User: The target is the addiction module toxin RelE from Methanobrevibacter.

Target sequence: MKKYKIQIIRKYKNYLDDLKKSNLSLQNQLCDKIKEIQKNPYKSKFKTIKNTDGCRRARSGDYRIIYFVERETIFITKIDLRKNIYKSNSNVKNFNNNIT

Starting nanobody, numbered sequentially: EVQVVESGGGLVQPGGSLRLSCAASGFTFGDIEFNMGWYRQAPGNQHERVAIILSDGSTHYPDSVKGRFTISRDNAKNTGYLQMNSLKSEDTAVYYCAAKVYRDFPKTYWGQGTQVTVSS

This is the structural model for those sequences.
Amino acid sequence: MKKYKIQIIRKYKNYLDDLKKSNLSLQNQLCDKIKEIQKNPYKSKFKTIKNTDGCRRARSGDYRIIYFVERETIFITKIDLRKNIYKSNSNVKNFNNNIT
Amino acid sequence: EVQVVESGGGLVQPGGSLRLSCAASGFTFGDIEFNMGWYRQAPGNQHERVAIILSDGSTHYPDSVKGRFTISRDNAKNTGYLQMNSLKSEDTAVYYCAAKVYRDFPKTYWGQGTQVTVSS
């Protein structure tokens, strides 16, 4: 079937790399979820996020992984605790609905 | 903040050509992944994407403009372009540039639009 490439933006790639040293259990947990996303990024449990341009959310314990798909590539653009996932990110409020 | 601003619209005769520009600020081409597209909207219609250049540089066009329109980008000028050739009256519309910048919650930034009118 369709095979997807994973690209993780540098900030969160670095975060995952740091977890190898500081919290391997969490690193494995998050990477396992990313592998699940890679297998089928459109599973119903991976919810679309309203008012974004095709972004989806996956859950991994208390963490959330934000991604979207472009052709055969899945871009992982944010990984954070659910309480923080929307914090310091005004982009969510800006707004797929402004065409004029 | 990220902005995109279109220019280059105008009045052109059928069969003519125009080149639209989409100047970007607030991010730098080459420093972060993004895609950029051109959209158009005629009165009474929903918008239609007429070109997109993806983060890997590949381009895609609907059949209505394929072979006539070409999207490109110039990293040195931080600007995308839409070359429109063999224009037809049905190409008359407001044309919008849109850029999606791939960070945190990726967001699409839209310009204000530029009018293209193809008329004898």

All structures and binding outcomes here are predicted, not measured.

The first step is Tyr102Leu with Arg103Tyr, in the binder's CDR3 loop. Tyr102 touches target Phe68 and Phe75 and hydrogen-bonds to Glu70; Arg103 grazes target Ile9 and Thr77. Do these mutations make a better binder?

Model: Yes, they are predicted to, and this becomes the current lead. Leu102 keeps both phenylalanine contacts, and Tyr103 meets target Val92. The pose shifts, letting binder Glu33 bond to target Arg10's backbone and binder Arg49 pair with target Glu70, which may compensate for the lost hydrogen bond.

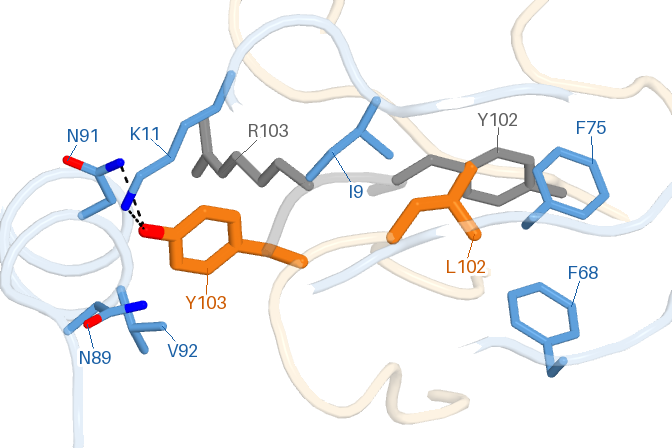
Tyr102Leu and Arg103Tyr near target Phe68, Phe75 and Val92, with old side chains gray, new ones orange and target residues blue. Dashes in these pictures mark polar contacts in a single prediction; some don't hold up in repeat predictions, and the text doesn't count them.

User: Pro106 rests against target Cys55, Phe68 and Thr77, and Thr108 hydrogen-bonds to target Asp53. Would Pro106Met with Thr108Ile mature affinity?

Model: No, predicted affinity erodes sharply, so neither is kept. No reliable pose emerges, but losing proline's rigidity or threonine's hydroxyl could unsettle CDR3.

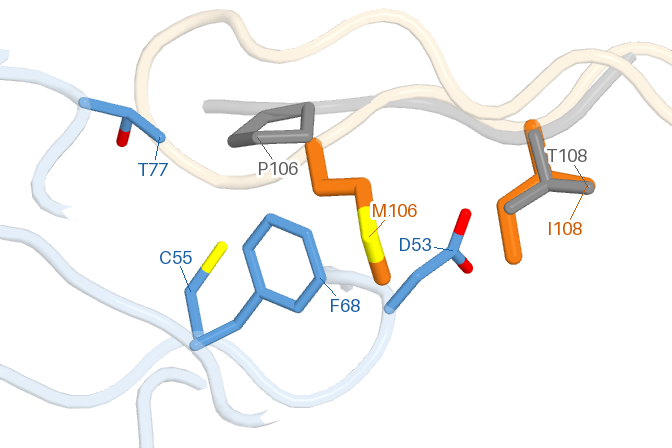
Pro106Met and Thr108Ile overlaid on the earlier pose, near target Asp53, Cys55 and Phe68.

User: Gly26 in CDR1 grazes target Ile99, Ser55 in CDR2 bonds to target Gln7, and Phe105 nestles among target Ile49, Ile66, Ile85 and Tyr86. Would Gly26Arg, Ser55Gly and Phe105Arg compromise the hold?

Model: Yes, severely in the prediction, and the current lead stands. The pose is uncertain; a charge in that hydrophobic pocket is a plausible cause.

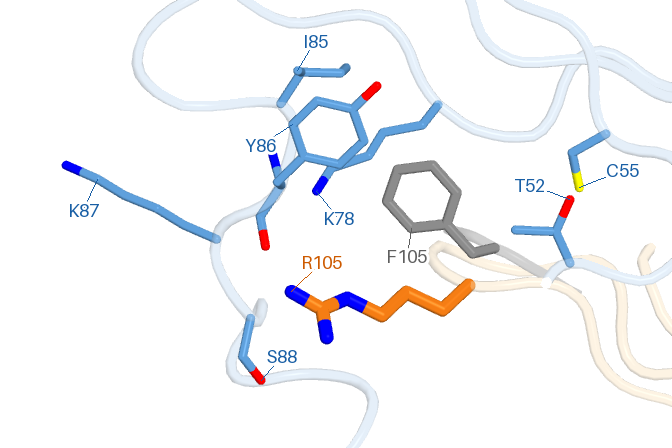
Phe105Arg overlaid on the earlier pose, near target Ile85 and Tyr86.

User: Ile32 touches target Phe95, Asp56 grazes target Gln7, and Asp104 contacts target Lys78 and bonds through its backbone to Thr77. What do Ile32Val, Asp56Tyr and Asp104Ser do to binding?

Model: Predicted binding strengthens, and all three enter the current lead. In a shifted pose, Tyr56 lies across target Lys5, Gln7, Thr73 and Phe75, hydrogen-bonding to Thr73. Val32 has no stable contact, and Ser104 loses one Thr77 bond. The ring's broad coverage may outweigh those losses, though its effect is not isolated.

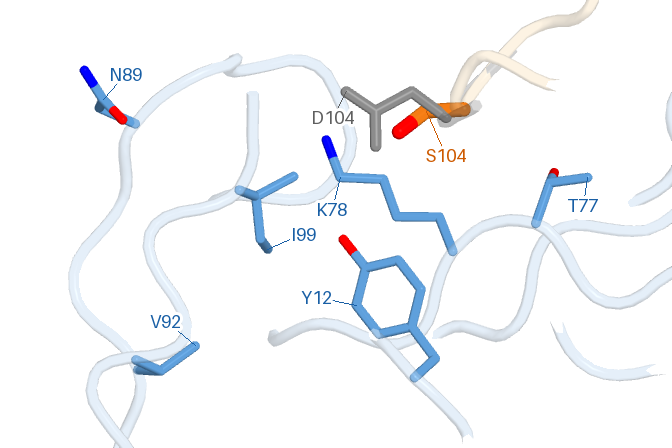
Asp104Ser near target Tyr12, Thr77 and Lys78.

User: His60 in CDR2 leans on and hydrogen-bonds to target Arg71; Pro106 still meets target Cys55, Phe68 and Thr77. Which way do His60Gln and Pro106Ile shift affinity?

Model: Steeply downward, by prediction, with no dependable pose. Both proline replacements so far accompany large losses, suggesting that its ring shapes the loop, although each has a partner mutation.

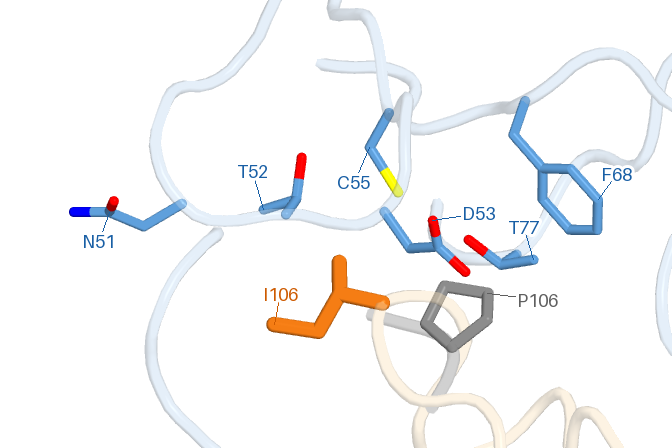
Pro106Ile overlaid on the earlier pose, near target Cys55, Phe68 and Thr77.

User: Ser104 contacts target Thr77 and Lys78, while Phe105 sits against target Ile49, Thr52, Ile66 and Tyr86. Do Ser104Thr and Phe105Ser make a better binder?

Model: No, a far worse one is predicted, and it cannot be placed reliably. Serine is probably too small and polar to fill the phenylalanine's pocket.

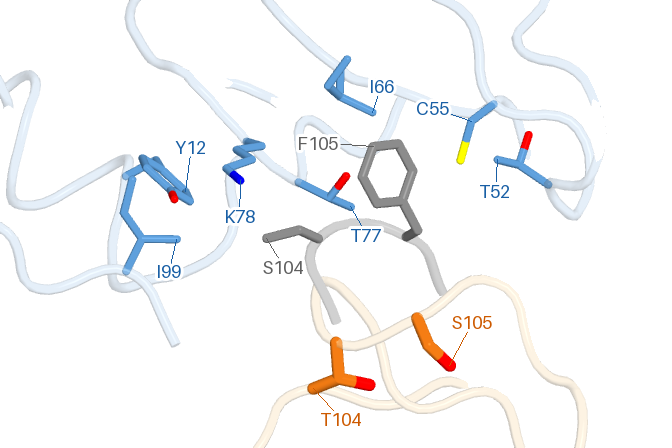
Ser104Thr and Phe105Ser overlaid on the earlier pose, near target Thr52, Ile66 and Thr77.

User: Asn35 touches target Phe75, Tyr56 covers target Lys5, Gln7, Thr73 and Phe75, and Ser104 meets target Thr77 and Lys78. Would Asn35Phe, Tyr56Asp and Ser104Asp count as affinity-maturing?

Model: No, modelled affinity erodes, so the current lead stays. The pose shifts, with Phe35 reaching target Phe68, Glu70 and Phe75, and Asp104 forming a salt bridge to target Lys78. Asp56, however, offers only a hydrogen bond to target Gln7. Losing the tyrosine's packing may cost more than the others add.

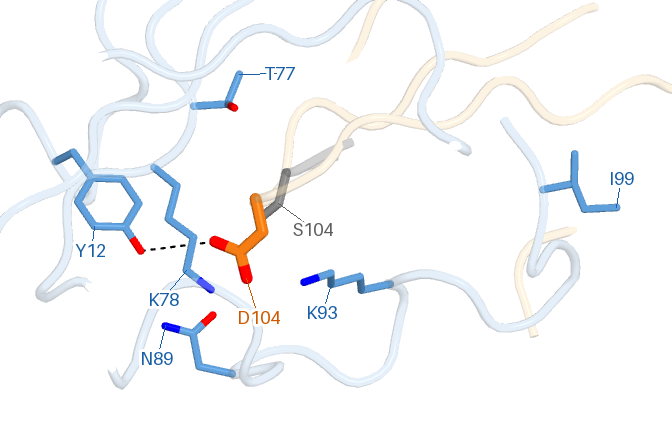
Ser104Asp near target Tyr12, Thr77 and Lys78.

User: Glu33 lies against target Ile9 and bonds to Arg10's backbone. Leu54 touches target Phe75, and Lys100 pairs with target Asp53 beside Phe68. Would Glu33Ile, Leu54Pro and Lys100His loosen the hold?

Model: Yes, the predicted hold is far weaker, with no trustworthy pose. Isoleucine cannot make the side-chain hydrogen bond, mostly neutral histidine is a poor salt-bridge partner, and proline may distort CDR2. Any could contribute.

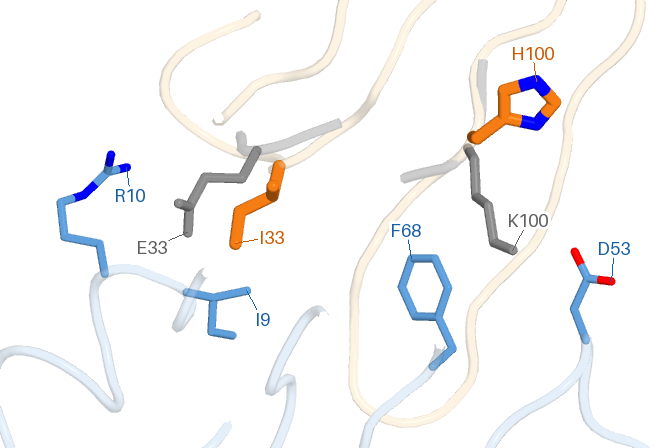
Glu33Ile and Lys100His overlaid on the earlier pose, near target Ile9, Arg10, Asp53 and Phe68.

User: Asp31 brushes target Arg10, Ile52 rests on target Glu70, and Ser104 meets target Thr77 and Lys78. What follows from Asp31Lys, Ile52Asn and Ser104Thr?

Model: Computed binding becomes much weaker, and the pose is unresolved. Lysine might repel target Arg10, or asparagine might pack less well. Thr104 also recurs in a losing variant, so its branching may fit poorly.

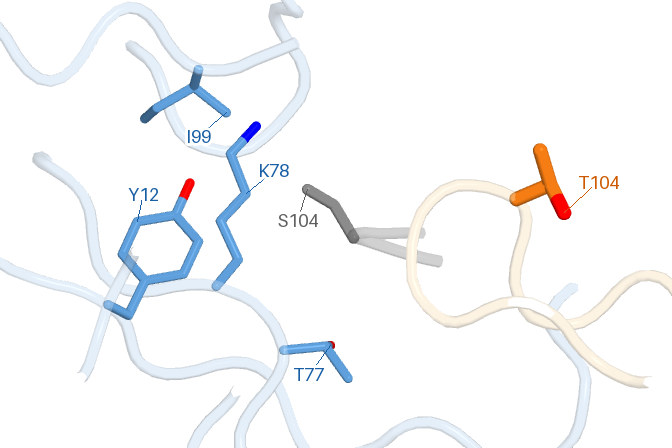
Ser104Thr overlaid on the earlier pose, near target Tyr12, Thr77 and Lys78.

User: Glu33 engages target Ile9 and Arg10, and Pro106 target Cys55, Phe68 and Thr77. Predict how Glu33Arg with Pro106Gly shifts affinity.

Model: Downward; a large drop is expected. There is no reliable pose to inspect, but arginine would bring like charge toward target Arg10, and glycine could slacken CDR3.

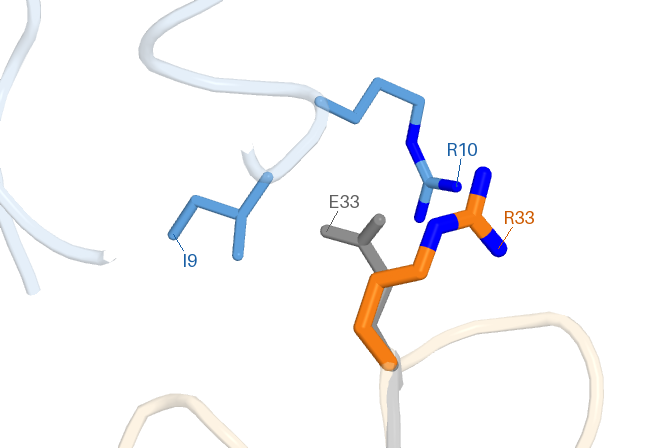
Glu33Arg overlaid on the earlier pose, near target Ile9 and Arg10.

User: With Glu33 bonded to target Arg10 and Ser104 to target Thr77, do Glu33Gln and Ser104Met improve the binder?

Model: No, it is predicted to be far worse, without a settled pose. Glutamine keeps glutamate's size, so charge may matter, or methionine may crowd the target strand.

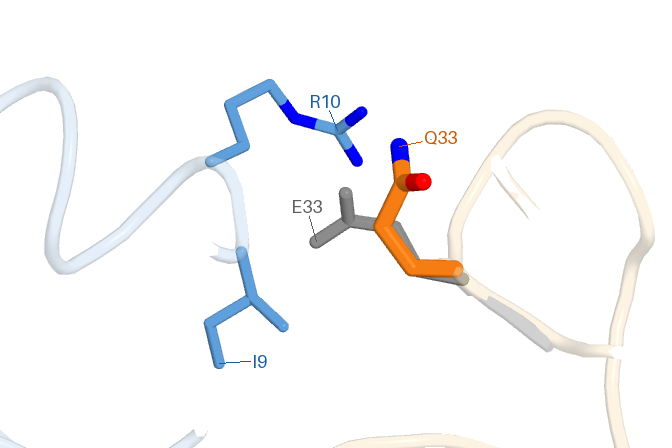
Glu33Gln overlaid on the earlier pose, near target Ile9 and Arg10.

User: Tyr56 spans target Lys5, Gln7, Thr73 and Phe75. Tyr103 now only skims target Thr77, to which Ser104 bonds. Would Tyr56Asp, Tyr103Gly and Ser104Asp mature affinity?

Model: No, predicted affinity falls greatly, leaving the current lead unchanged. Asp56 and Asp104 form salt bridges to target Lys5 and Lys78 respectively, while Gly103 hardly makes contact. Binder His60 loses its bond to target Arg71, and binder Lys100 its bridge to target Asp53. Lost aromatic packing and a floppier loop may outweigh the new charge pairs.

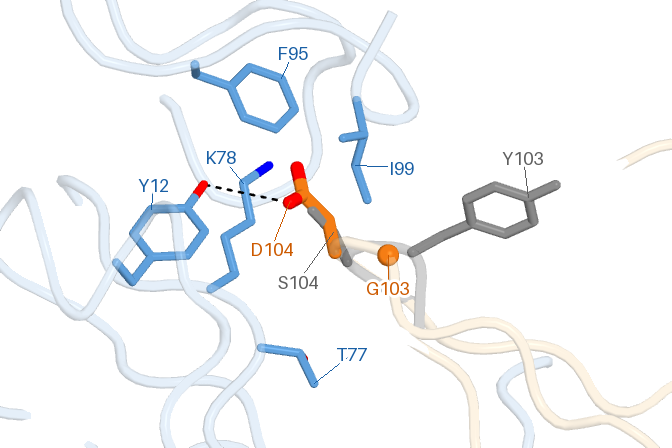
Ser104Asp and Tyr103Gly near target Tyr12, Thr77 and Lys78.

User: Ser55 only brushes target Gln7 and Phe75, Tyr103 skims target Thr77, and Ser104 contacts target Thr77 and Lys78. Would Ser55Met, Tyr103Val and Ser104Asp compromise the hold?

Model: Unlikely; the predicted hold tightens, and all three join the current lead. As the pose shifts, Met55 meets target Ile9 and Phe75, and Val103 also reaches Ile9. Asp104 adds a salt bridge to target Lys11, a hydrogen bond to Tyr12 and backbone pairing with Thr77. Binder Arg49 no longer sits close to the like-charged target Arg71. Since Asp104 also appears in losing variants, the added hydrophobic packing may be the difference.

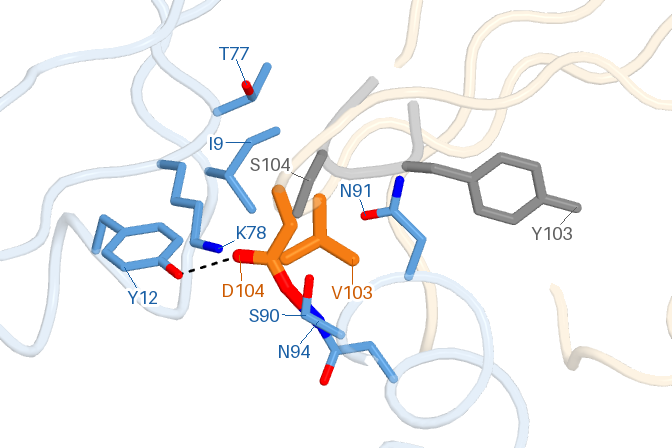
Ser104Asp and Tyr103Val near target Ile9, Tyr12, Thr77 and Lys78.

User: Glu33 holds target Ile9 and Arg10, Tyr56 covers the patch around target Thr73, and Leu102 touches target Ile9, Phe68 and Phe75. How do Glu33Ile, Tyr56Asp and Leu102Tyr affect binding?

Model: Modelled binding weakens drastically, and no pose is dependable. Three well-connected side chains change together, so the cause cannot be assigned to one.

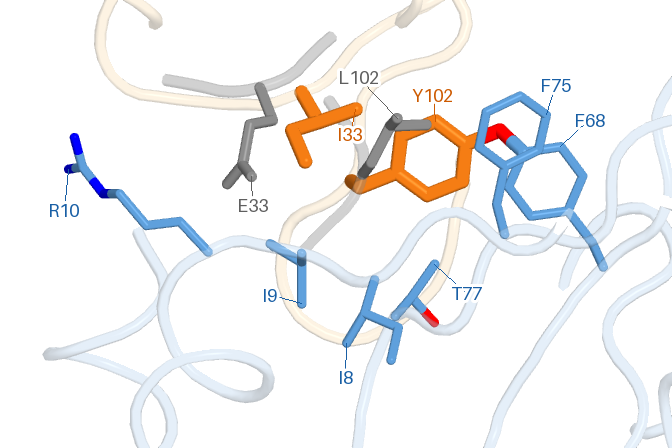
Leu102Tyr and Glu33Ile near target Ile9, Arg10, Phe68 and Phe75.

User: Glu33, Leu102 and Val103 all touch target Ile9. Which way does affinity move with Glu33Ile, Leu102Tyr and Val103Asn?

Model: Far downward in the prediction, again with an uncertain pose. Keeping Tyr56 is not enough here, perhaps because the fit around target Ile9 is disrupted.

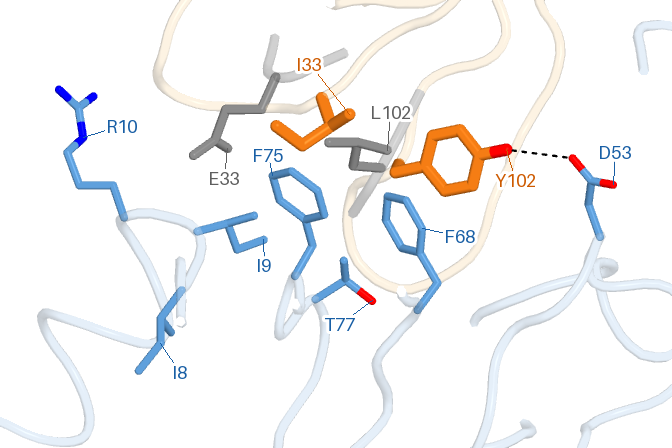
Leu102Tyr and Glu33Ile near target Ile9, Arg10, Asp53 and Phe68.

User: Glu33 bonds to target Arg10's backbone, and Lys100 bridges to target Asp53. Do Glu33Trp and Lys100Asp make a better binder?

Model: No, a much worse one is expected, with no convincing placement. Asp100 would probably repel target Asp53, and tryptophan may be too bulky.

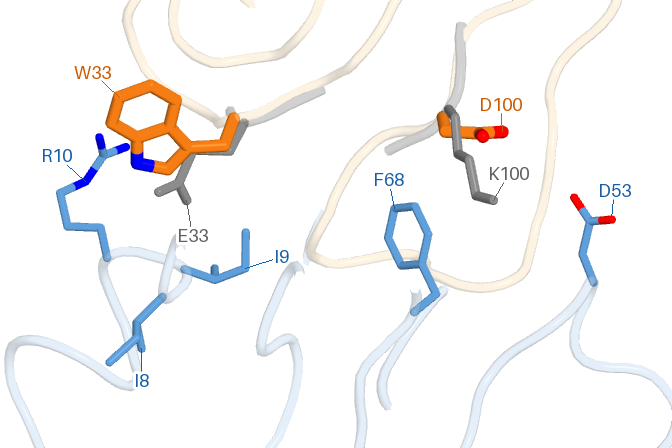
Glu33Trp and Lys100Asp overlaid on the earlier pose, near target Arg10, Asp53 and Phe68.

User: Glu33 contacts target Ile9 and Arg10, Val101 target Phe95, and Val103 target Ile9. Would Glu33Asp, Val101Ile and Val103Tyr be affinity-maturing?

Model: No, computed affinity erodes heavily. Yet Asp33 adds a salt bridge to target Arg10, Ile101 keeps its contact, and Tyr103 reaches target Ile9, Lys11 and Phe95. Elsewhere, binder Tyr56, Asp104 and Phe105 lose interactions with target Thr73, Lys11 and Asn91 respectively. These mixed changes do not explain so large a drop.

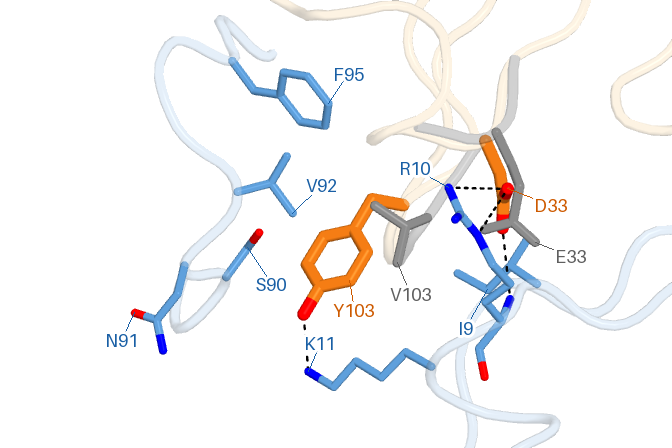
Val103Tyr and Glu33Asp near target Ile9, Arg10, Lys11 and Phe95.

User: Asn35 lightly contacts target Phe68, Glu70 and Phe75, and Val103 rests on target Ile9. Would Asn35Met and Val103Asn compromise the hold?

Model: Yes, badly, according to the prediction. Met35 settles against both phenylalanines, but Asn103 leaves target Ile9, and in the shifted pose binder Tyr56 loses target Thr73 and Phe75. Those losses may outweigh the new packing.

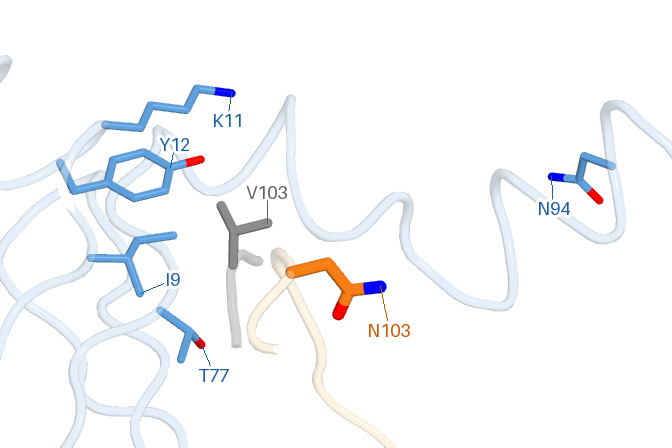
Val103Asn near target Ile9, Lys11 and Thr77.

User: Which design is best overall?

Model: The current lead, predicted to bind far better than the start. It carries Ile32Val, Ser55Met, Asp56Tyr, Tyr102Leu and Arg103Val, with position 104 back at aspartate.

Final sequence: EVQVVESGGGLVQPGGSLRLSCAASGFTFGDVEFNMGWYRQAPGNQHERVAIILMYGSTHYPDSVKGRFTISRDNAKNTGYLQMNSLKSEDTAVYYCAAKVLVDFPKTYWGQGTQVTVSS

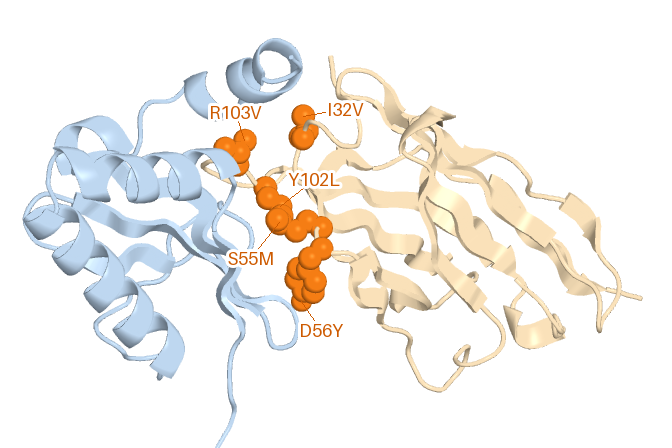
The final complex, with the target pale blue, the binder pale orange and side chains that differ from the start as orange spheres.

User: What does this target want from a binder?

Model: The predictions favor hydrophobic coverage of target Ile9, Phe68 and Phe75 by binder Leu54, Met55, Leu102 and Val103, with a tyrosine at 56 extending to target Thr73. In CDR3, they favor aromatic Phe105 against target Ile66 and Tyr86, followed by rigid Pro106.

Around that core they favor matched polar partners: binder Glu33 with target Arg10's backbone, Arg49 with target Glu70, His60 with target Arg71, and Lys100 with target Asp53. Position 104 accepts aspartate or serine, its backbone bonding to target Thr77.

They disfavor replacing binder Glu33, Lys100, Phe105 or Pro106, as well as aspartate at 56, glycine or asparagine at 103, threonine or methionine at 104, and larger hydrophobic residues at 35. Because every step combines mutations, these preferences remain inferences.